# Tracing a minibinder's interface with a DUF1820 protein

The starting design was a 79-residue, three-helix minibinder lying against the strands and loops of a bacterial DUF1820 family protein.

Target sequence: MATIRADFDSYKIWYYSAHPYEALIYVYKEGRYVGRIVFVKDDAAIPENASNPEPSIHYPLSRFEDVVGILRQEKPLYLHLNLANKIGTLATSELEPAGEQEGV

Starting design: QTLIERISDAQVEMTDLIDIALWLARRMGREDVLRQLQAAIDEKGRLRAESKGEEEELRRYAEIKARVRAVLEALQRAQ

Backbone model:
Amino acid sequence: MATIRADFDSYKIWYYSAHPYEALIYVYKEGRYVGRIVFVKDDAAIPENASNPEPSIHYPLSRFEDVVGILRQEKPLYLHLNLANKIGTLATSELEPAGEQEGV
Amino acid sequence: QTLIERISDAQVEMTDLIDIALWLARRMGREDVLRQLQAAIDEKGRLRAESKGEEEELRRYAEIKARVRAVLEALQRAQ
């Protein structure tokens, strides 16, 4: 059924001191805003993932460093949102065989 | 700063403002305001779908932002 995929190549981090969210990462493709990743306090209910029309994918703050690690180390990336079940994903766009081609 | 980047900044700023207004309206139980904000969200979606990367988009996003800002200020006065 309906899904949204937002490929991106760059990002900006907004780390808030006084805001309903603790941090947001806005993601861009060729300078165009295409989606975001939202971080809430660990003890807060995580809002349902949504789009308008850009996807908004939500995590607890404890996952912030893991997400930033993916952003710094992996390319290409995309956000994926299933509109039926609201499952959101931060994903790599391509697969690479693990270890078997190394050195040849 | 390119035109595309300026449009993206406007979209991000508008999205952030809408989030703040929604959060406050929910905390105050203002269902009337939540419906009003939904209209702004829907208009944002239509404008994004129509986007051609043109200067006119900046003006239209500014109009939505001004409307949301007025709603947020009214909420803050009622608080």

All structures and effects described here were computed, and none was confirmed by experiment.

Helix 1 supplied most of the interface. Its Ser8 hydrogen-bonded to the target backbone, Val12 rested on aromatic strand residues, and Asp19 formed a salt bridge with target Arg36. Binder Ile20 and Trp23 met the target's His19–Pro20 loop, while helix 2 lay along its Asn52–Glu54 loop. Each trial was compared with the parent sequence, meaning the best design up to that point.

## The contact faces of helices 1 and 2

Trial 1 combined Glu5→Asp, Asp9→Phe, Asp16→Ala and Ile41→Ala, and predicted affinity decreased sharply. Binder Asp9 had paired with target Lys12, and Asp16 had hydrogen-bonded to target Tyr16 and His19. Neither replacement could make those polar interactions, a possible reason why the variant had no reliable placement.

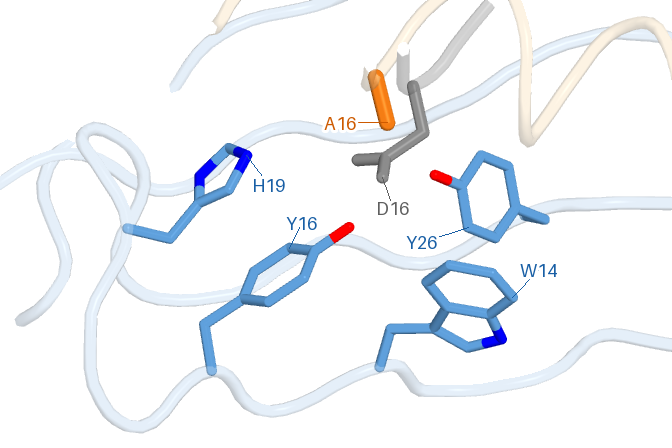
Asp16→Ala near target Trp14, Tyr16 and His19, with the old side chain gray, the new one orange and target residues blue. Only one of the repeated predictions is pictured each time, with dashes for its possible hydrogen bonds; the text counts only contacts that most of the models share.

In trial 2, Ile4→Val and Asp19→Lys ranked far worse. Binder Ile4 had touched target Gly31 and Arg32, and Asp19 had offset the charge of target Arg36. The new pose was uncertain, but lysine would be expected to repel that arginine.

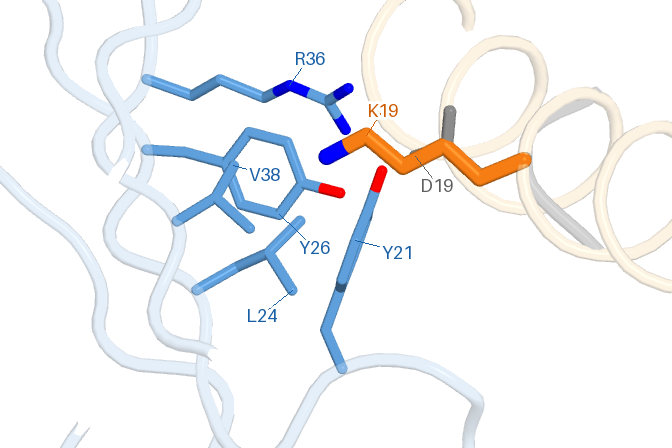
Asp19→Lys, laid onto the earlier design's pose, near target Tyr21 and Arg36.

Trial 3 introduced Ile7→Leu, Ile20→Thr, Ile41→Asn and Ser51→Phe, with a negative predicted effect. Ile7 had lacked a steady partner, but the other three had contacted target His19, Asn52 and Arg32, respectively. No dependable pose emerged to show which change mattered.

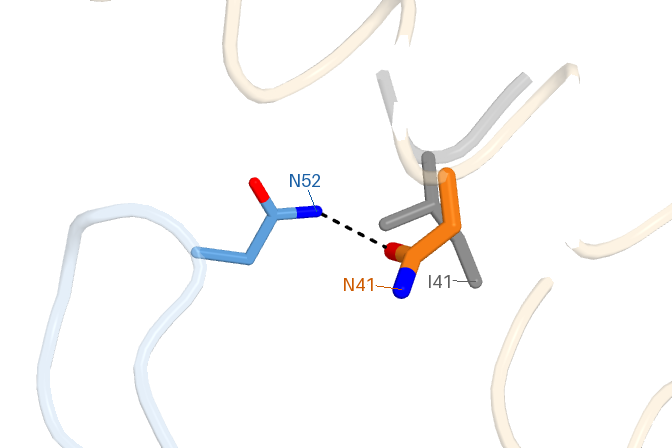
Ile41→Asn beside target Asn52.

Trial 4 made Thr15→Asn, Ile20→Trp, Met28→Gln and Lys44→Trp, and predicted affinity increased. On helix 1, Asn15 hydrogen-bonded to target Tyr33 and lay against Arg36, both of which threonine had only grazed. Binder Trp20 covered target Pro20 as well as His19, plausibly because a broad indole suits their rings. Gln28 made no steady contact.

On helix 2, Trp44 rested on target Asn52, giving up lysine's backbone hydrogen bond there and its salt bridge to target Glu54. Elsewhere, binder Glu57 gained a salt bridge to target Arg32, while binder Asp9 lost its own to target Lys12. All four substitutions entered the parent sequence, their individual shares unresolved.

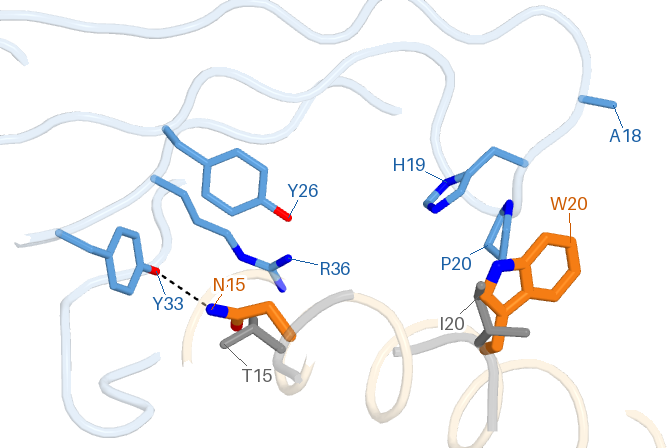
Thr15→Asn and Ile20→Trp with target His19, Pro20, Tyr33 and Arg36.

## Around target Arg32 and the Asn52–Glu54 loop

In trial 5, Ile4→Gln and Gln11→Lys left predicted affinity about the same, and neither was kept. On helix 1, Lys11 replaced a hydrogen bond to target Glu54 with a salt bridge. Meanwhile, Gln4 made less contact with target Arg32, which also lost its pairing with binder Glu57. The gains and losses may have cancelled.

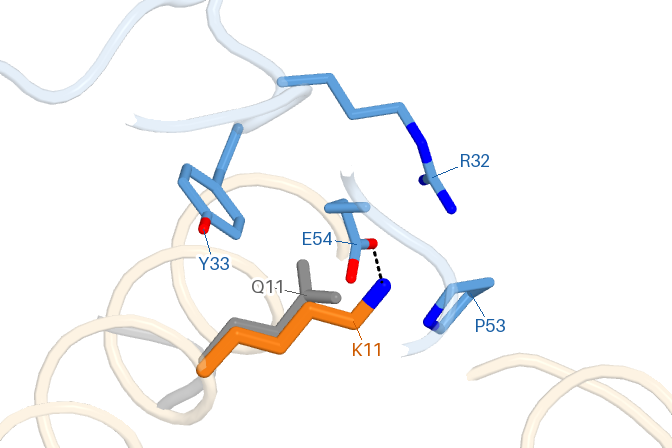
Gln11→Lys near target Tyr33 and Glu54.

Trial 6, Trp44→Leu with Glu54→Tyr, ranked worse. Leucine only skimmed target Asn52 and Pro53, suggesting that it filled the space beside this loop less well than tryptophan. The binder's own position 54, on helix 3, remained marginally in touch with target Arg32, but losing its negative charge may also have mattered.

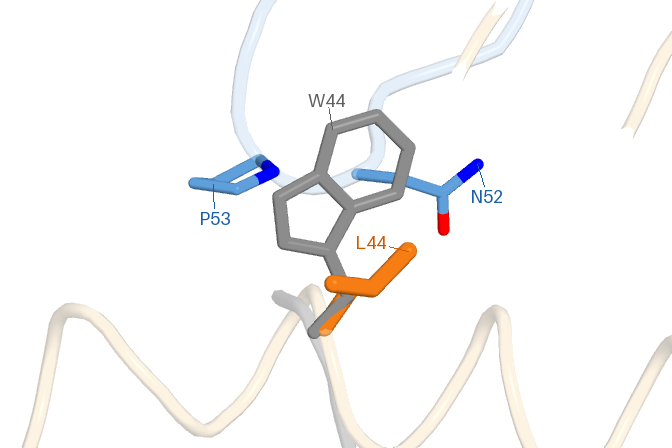
Trp44→Leu beside target Asn52 and Pro53.

## Along helix 1

Trial 7 brought together Ile7→Met, Gln11→His, Asp16→Glu and Trp20→Phe, and the predicted effect was strongly negative. The variant could not be placed reliably. Binder Gln11 and Asp16 had hydrogen-bonded to target Glu54 and His19, and Trp20 had covered the target's His19–Pro20 loop. Even chemically similar replacements alter reach and shape, which may have disturbed these contacts together.

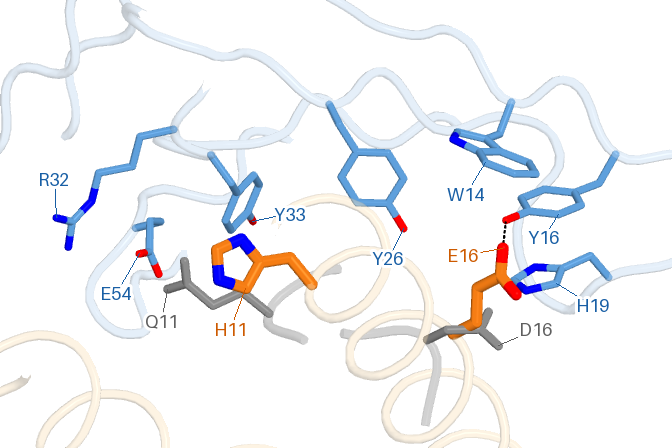
Asp16→Glu and Gln11→His with target His19, Tyr33 and Glu54.

Ala10→Ile, in trial 8, ranked about level with the parent sequence and was not retained. Neither side chain engaged the target steadily, so the added bulk apparently had little to offer, although some contacts shifted elsewhere.

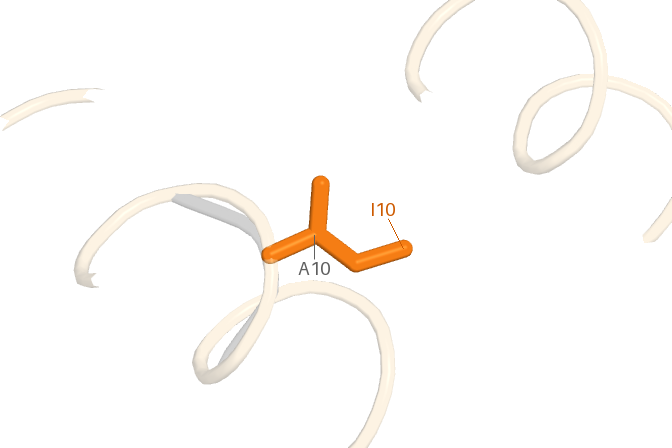
Ala10→Ile, with no target residue close enough to be drawn.

Trial 9 tested Gln11→Met alone, and predicted affinity decreased. Methionine lay against target Tyr33 and Glu54 but lacked glutamine's hydrogen bond to the latter. Together with the tolerated lysine in trial 5, this suggested that the target carboxylate favored a long, flexible hydrogen-bond donor.

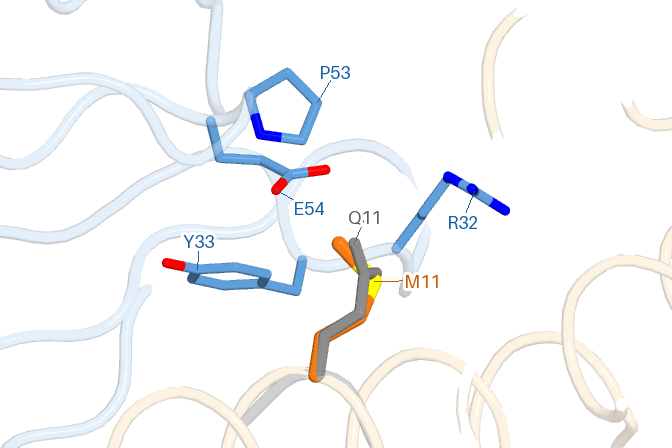
Gln11→Met near target Tyr33 and Glu54.

## The target's His19–Tyr21 loop and Arg36

With Trp20→Glu and Gly45→Phe, trial 10 ranked far worse. Glutamate put a charge where an aromatic ring had covered target His19 and Pro20. On helix 2, phenylalanine added bulk where glycine had just reached target Pro53. Either could explain why no trustworthy pose was found.

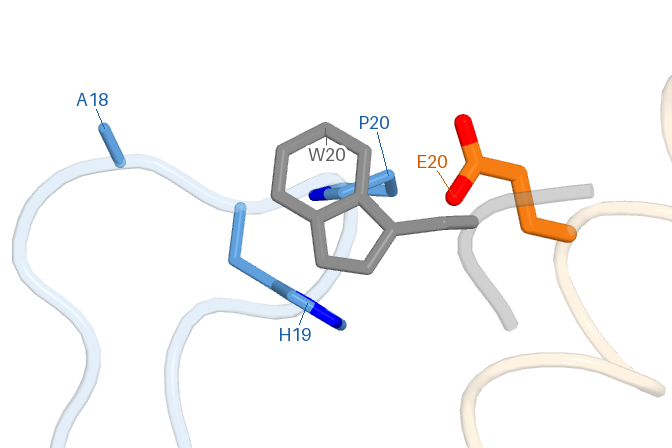
Trp20→Glu beside target Ala18, His19 and Pro20.

Trial 11 paired Asp19→Leu with Glu54→Arg, and the predicted effect was negative. Binder Leu19 nestled against target His19, Tyr21 and Leu24 but forfeited the salt bridge to Arg36, while binder Arg54 had no steady partner. New hydrogen bonds from binder Asn15 and Asp16 apparently did not make up for removing the two acidic side chains.

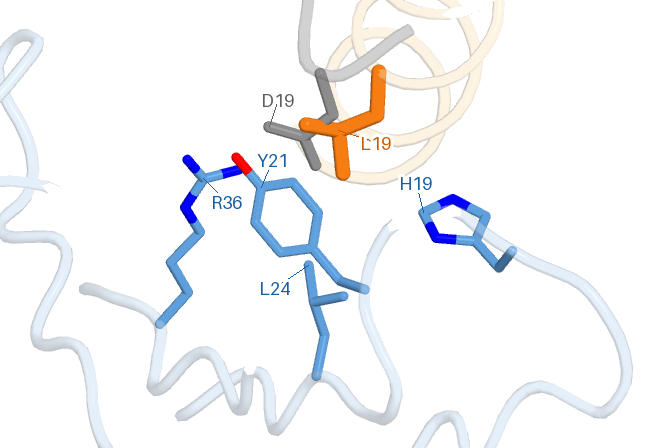
Asp19→Leu among target His19, Tyr21, Leu24 and Arg36.

In trial 12, Ser8→Lys, Asp19→Arg, Ile41→Val and Glu54→Lys decreased predicted affinity greatly. The binding arrangement was unresolved. Lysine may have been too long to replace Ser8 against the backbone of target Gly31 and Tyr33, and the added positive charges probably clashed with target Arg32 and Arg36.

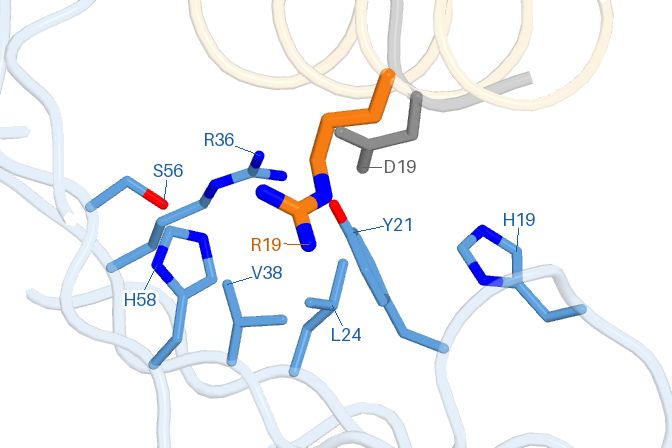
Asp19→Arg, laid onto the earlier design's pose, near target Tyr21, Leu24 and Arg36.

Trial 13 made Ile18→Lys and Trp23→Ala on helix 1 and ranked better, so both joined the parent sequence. Alanine still touched target Pro20, suggesting that a large ring was unnecessary there. Lys18 came near target Arg36, a normally unfavorable meeting of like charges, where isoleucine had made no steady contact. These contacts did not explain the gain.

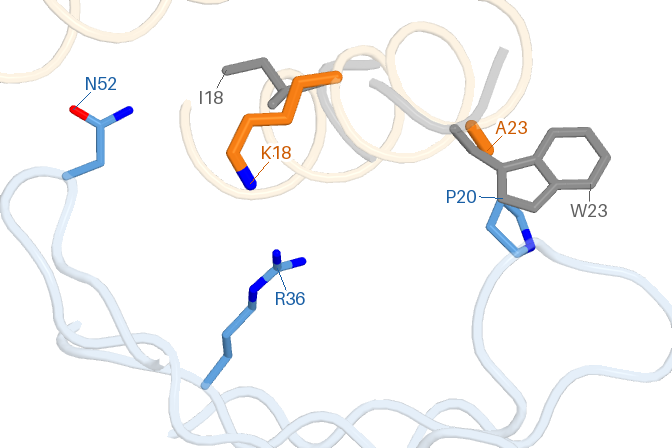
Ile18→Lys and Trp23→Ala with target Pro20, Arg36 and Asn52.

## Helix 3 and the edges of the interface

Trial 14 shortened a helix 3 side chain through Glu54→Asp, and predicted affinity decreased. In this parent sequence, binder Glu54 formed a salt bridge with target Arg32, whereas aspartate made no lasting contact. With the charge unchanged, reach was the likely difference.

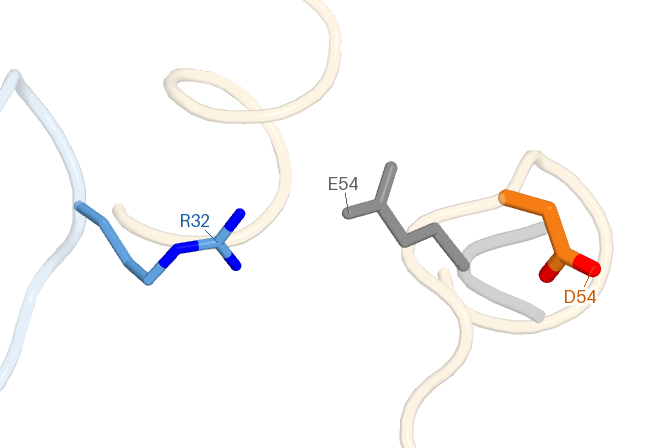
Binder Glu54→Asp near target Arg32.

Trp20→Ser, in trial 15, had a strongly negative predicted effect. Serine lost the contacts with target His19 and Pro20, and binder Asp16 and Val12 lost their interactions with target His19 and Tyr33, respectively. This single substitution suggested that tryptophan both covered the loop and steadied the neighboring stretch of helix 1.

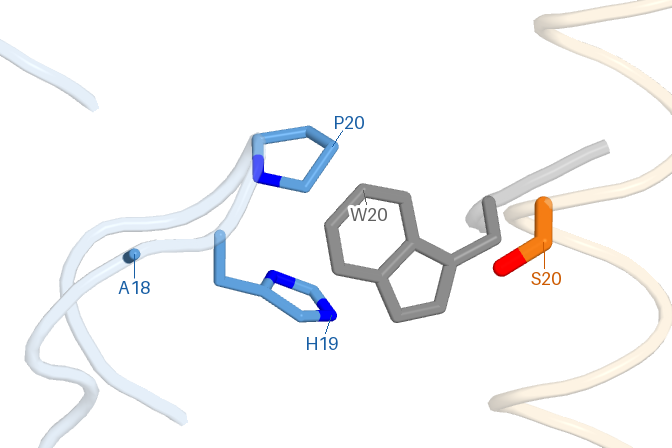
Trp20→Ser beside target Ala18, His19 and Pro20.

Trial 16 combined Ile4→Val, Asp19→Leu, Ala23→Glu and Ile41→Arg and ranked far worse. It again removed the acidic partner of target Arg36, and it put charges at positions that had faced target Pro20 and Asn52. With no credible pose, these possible causes could not be separated.

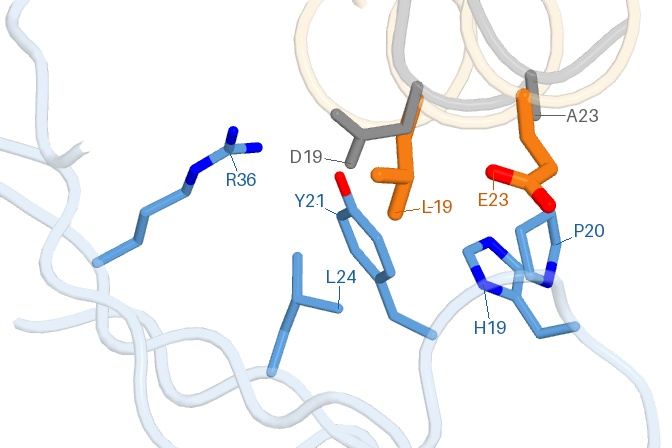
Asp19→Leu and Ala23→Glu with target Pro20, Tyr21 and Arg36.

In trial 17, Val68→Leu increased predicted affinity and was kept. Neither residue at this helix 3 position contacted the target steadily. However, binder Ile4, Ser8 and Ile41 gained contacts with target Gly31, Tyr28 and Pro53, respectively, while binder Val12 lost contact with target Tyr33. Leucine may have acted indirectly by adjusting how the helices fitted together.

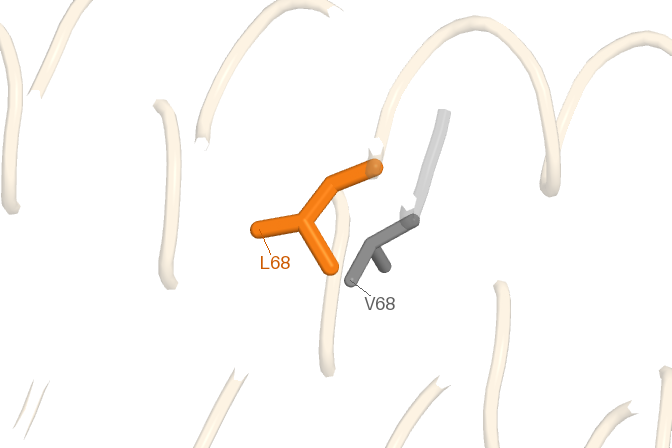
Val68→Leu, with no target residue close enough to be drawn.

## The interface as a whole

The design from trial 17 was the best overall, ranking far better than the start, with a confidently predicted interface. It carried Thr15→Asn, Ile18→Lys, Ile20→Trp, Trp23→Ala, Met28→Gln, Lys44→Trp and Val68→Leu.

Final design: QTLIERISDAQVEMNDLKDWALALARRQGREDVLRQLQAAIDEWGRLRAESKGEEEELRRYAEIKARLRAVLEALQRAQ

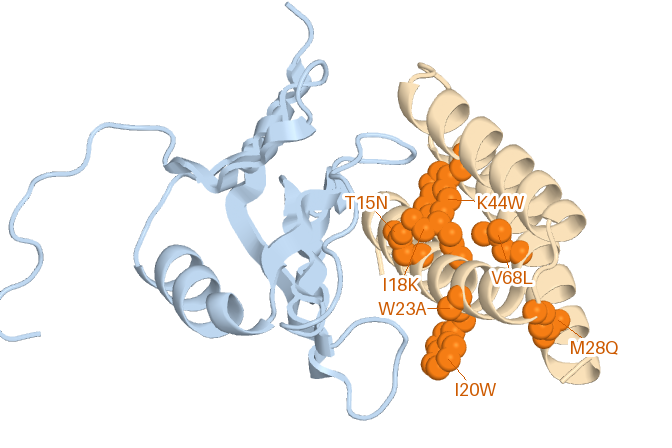
The final complex, with the target pale blue, the binder pale orange and side chains that differ from the start as orange spheres.

The predictions favored a binder whose first helix spanned the target's aromatic strands and His19–Pro20 loop. Single substitutions gave the clearest guidance: tryptophan at binder position 20, a polar donor such as glutamine at 11, glutamate over aspartate at 54, and leucine over valine at 68, away from the interface. Combined substitutions also supported aspartate at 19, opposite target Arg36.

Other preferences rested mainly on the final model. Binder Ser8 bonded to the target backbone, hydrophobic Val12 met target Trp14 and Tyr26, and Asn15 hydrogen-bonded to target Tyr33, Arg36 and Glu54. Binder Ile41, Trp44 and Arg48 offered large side chains to target Pro53, binder Glu57 paired with target Arg32, and alanine sufficed at binder position 23.

The predictions disfavored a small or charged side chain at binder position 20, and variants that put positive charge at 19 or 54, facing the target's arginines. Exchanging a well-placed polar partner for hydrophobic contact, as at binder positions 11 and 19, also accompanied lower predicted affinity.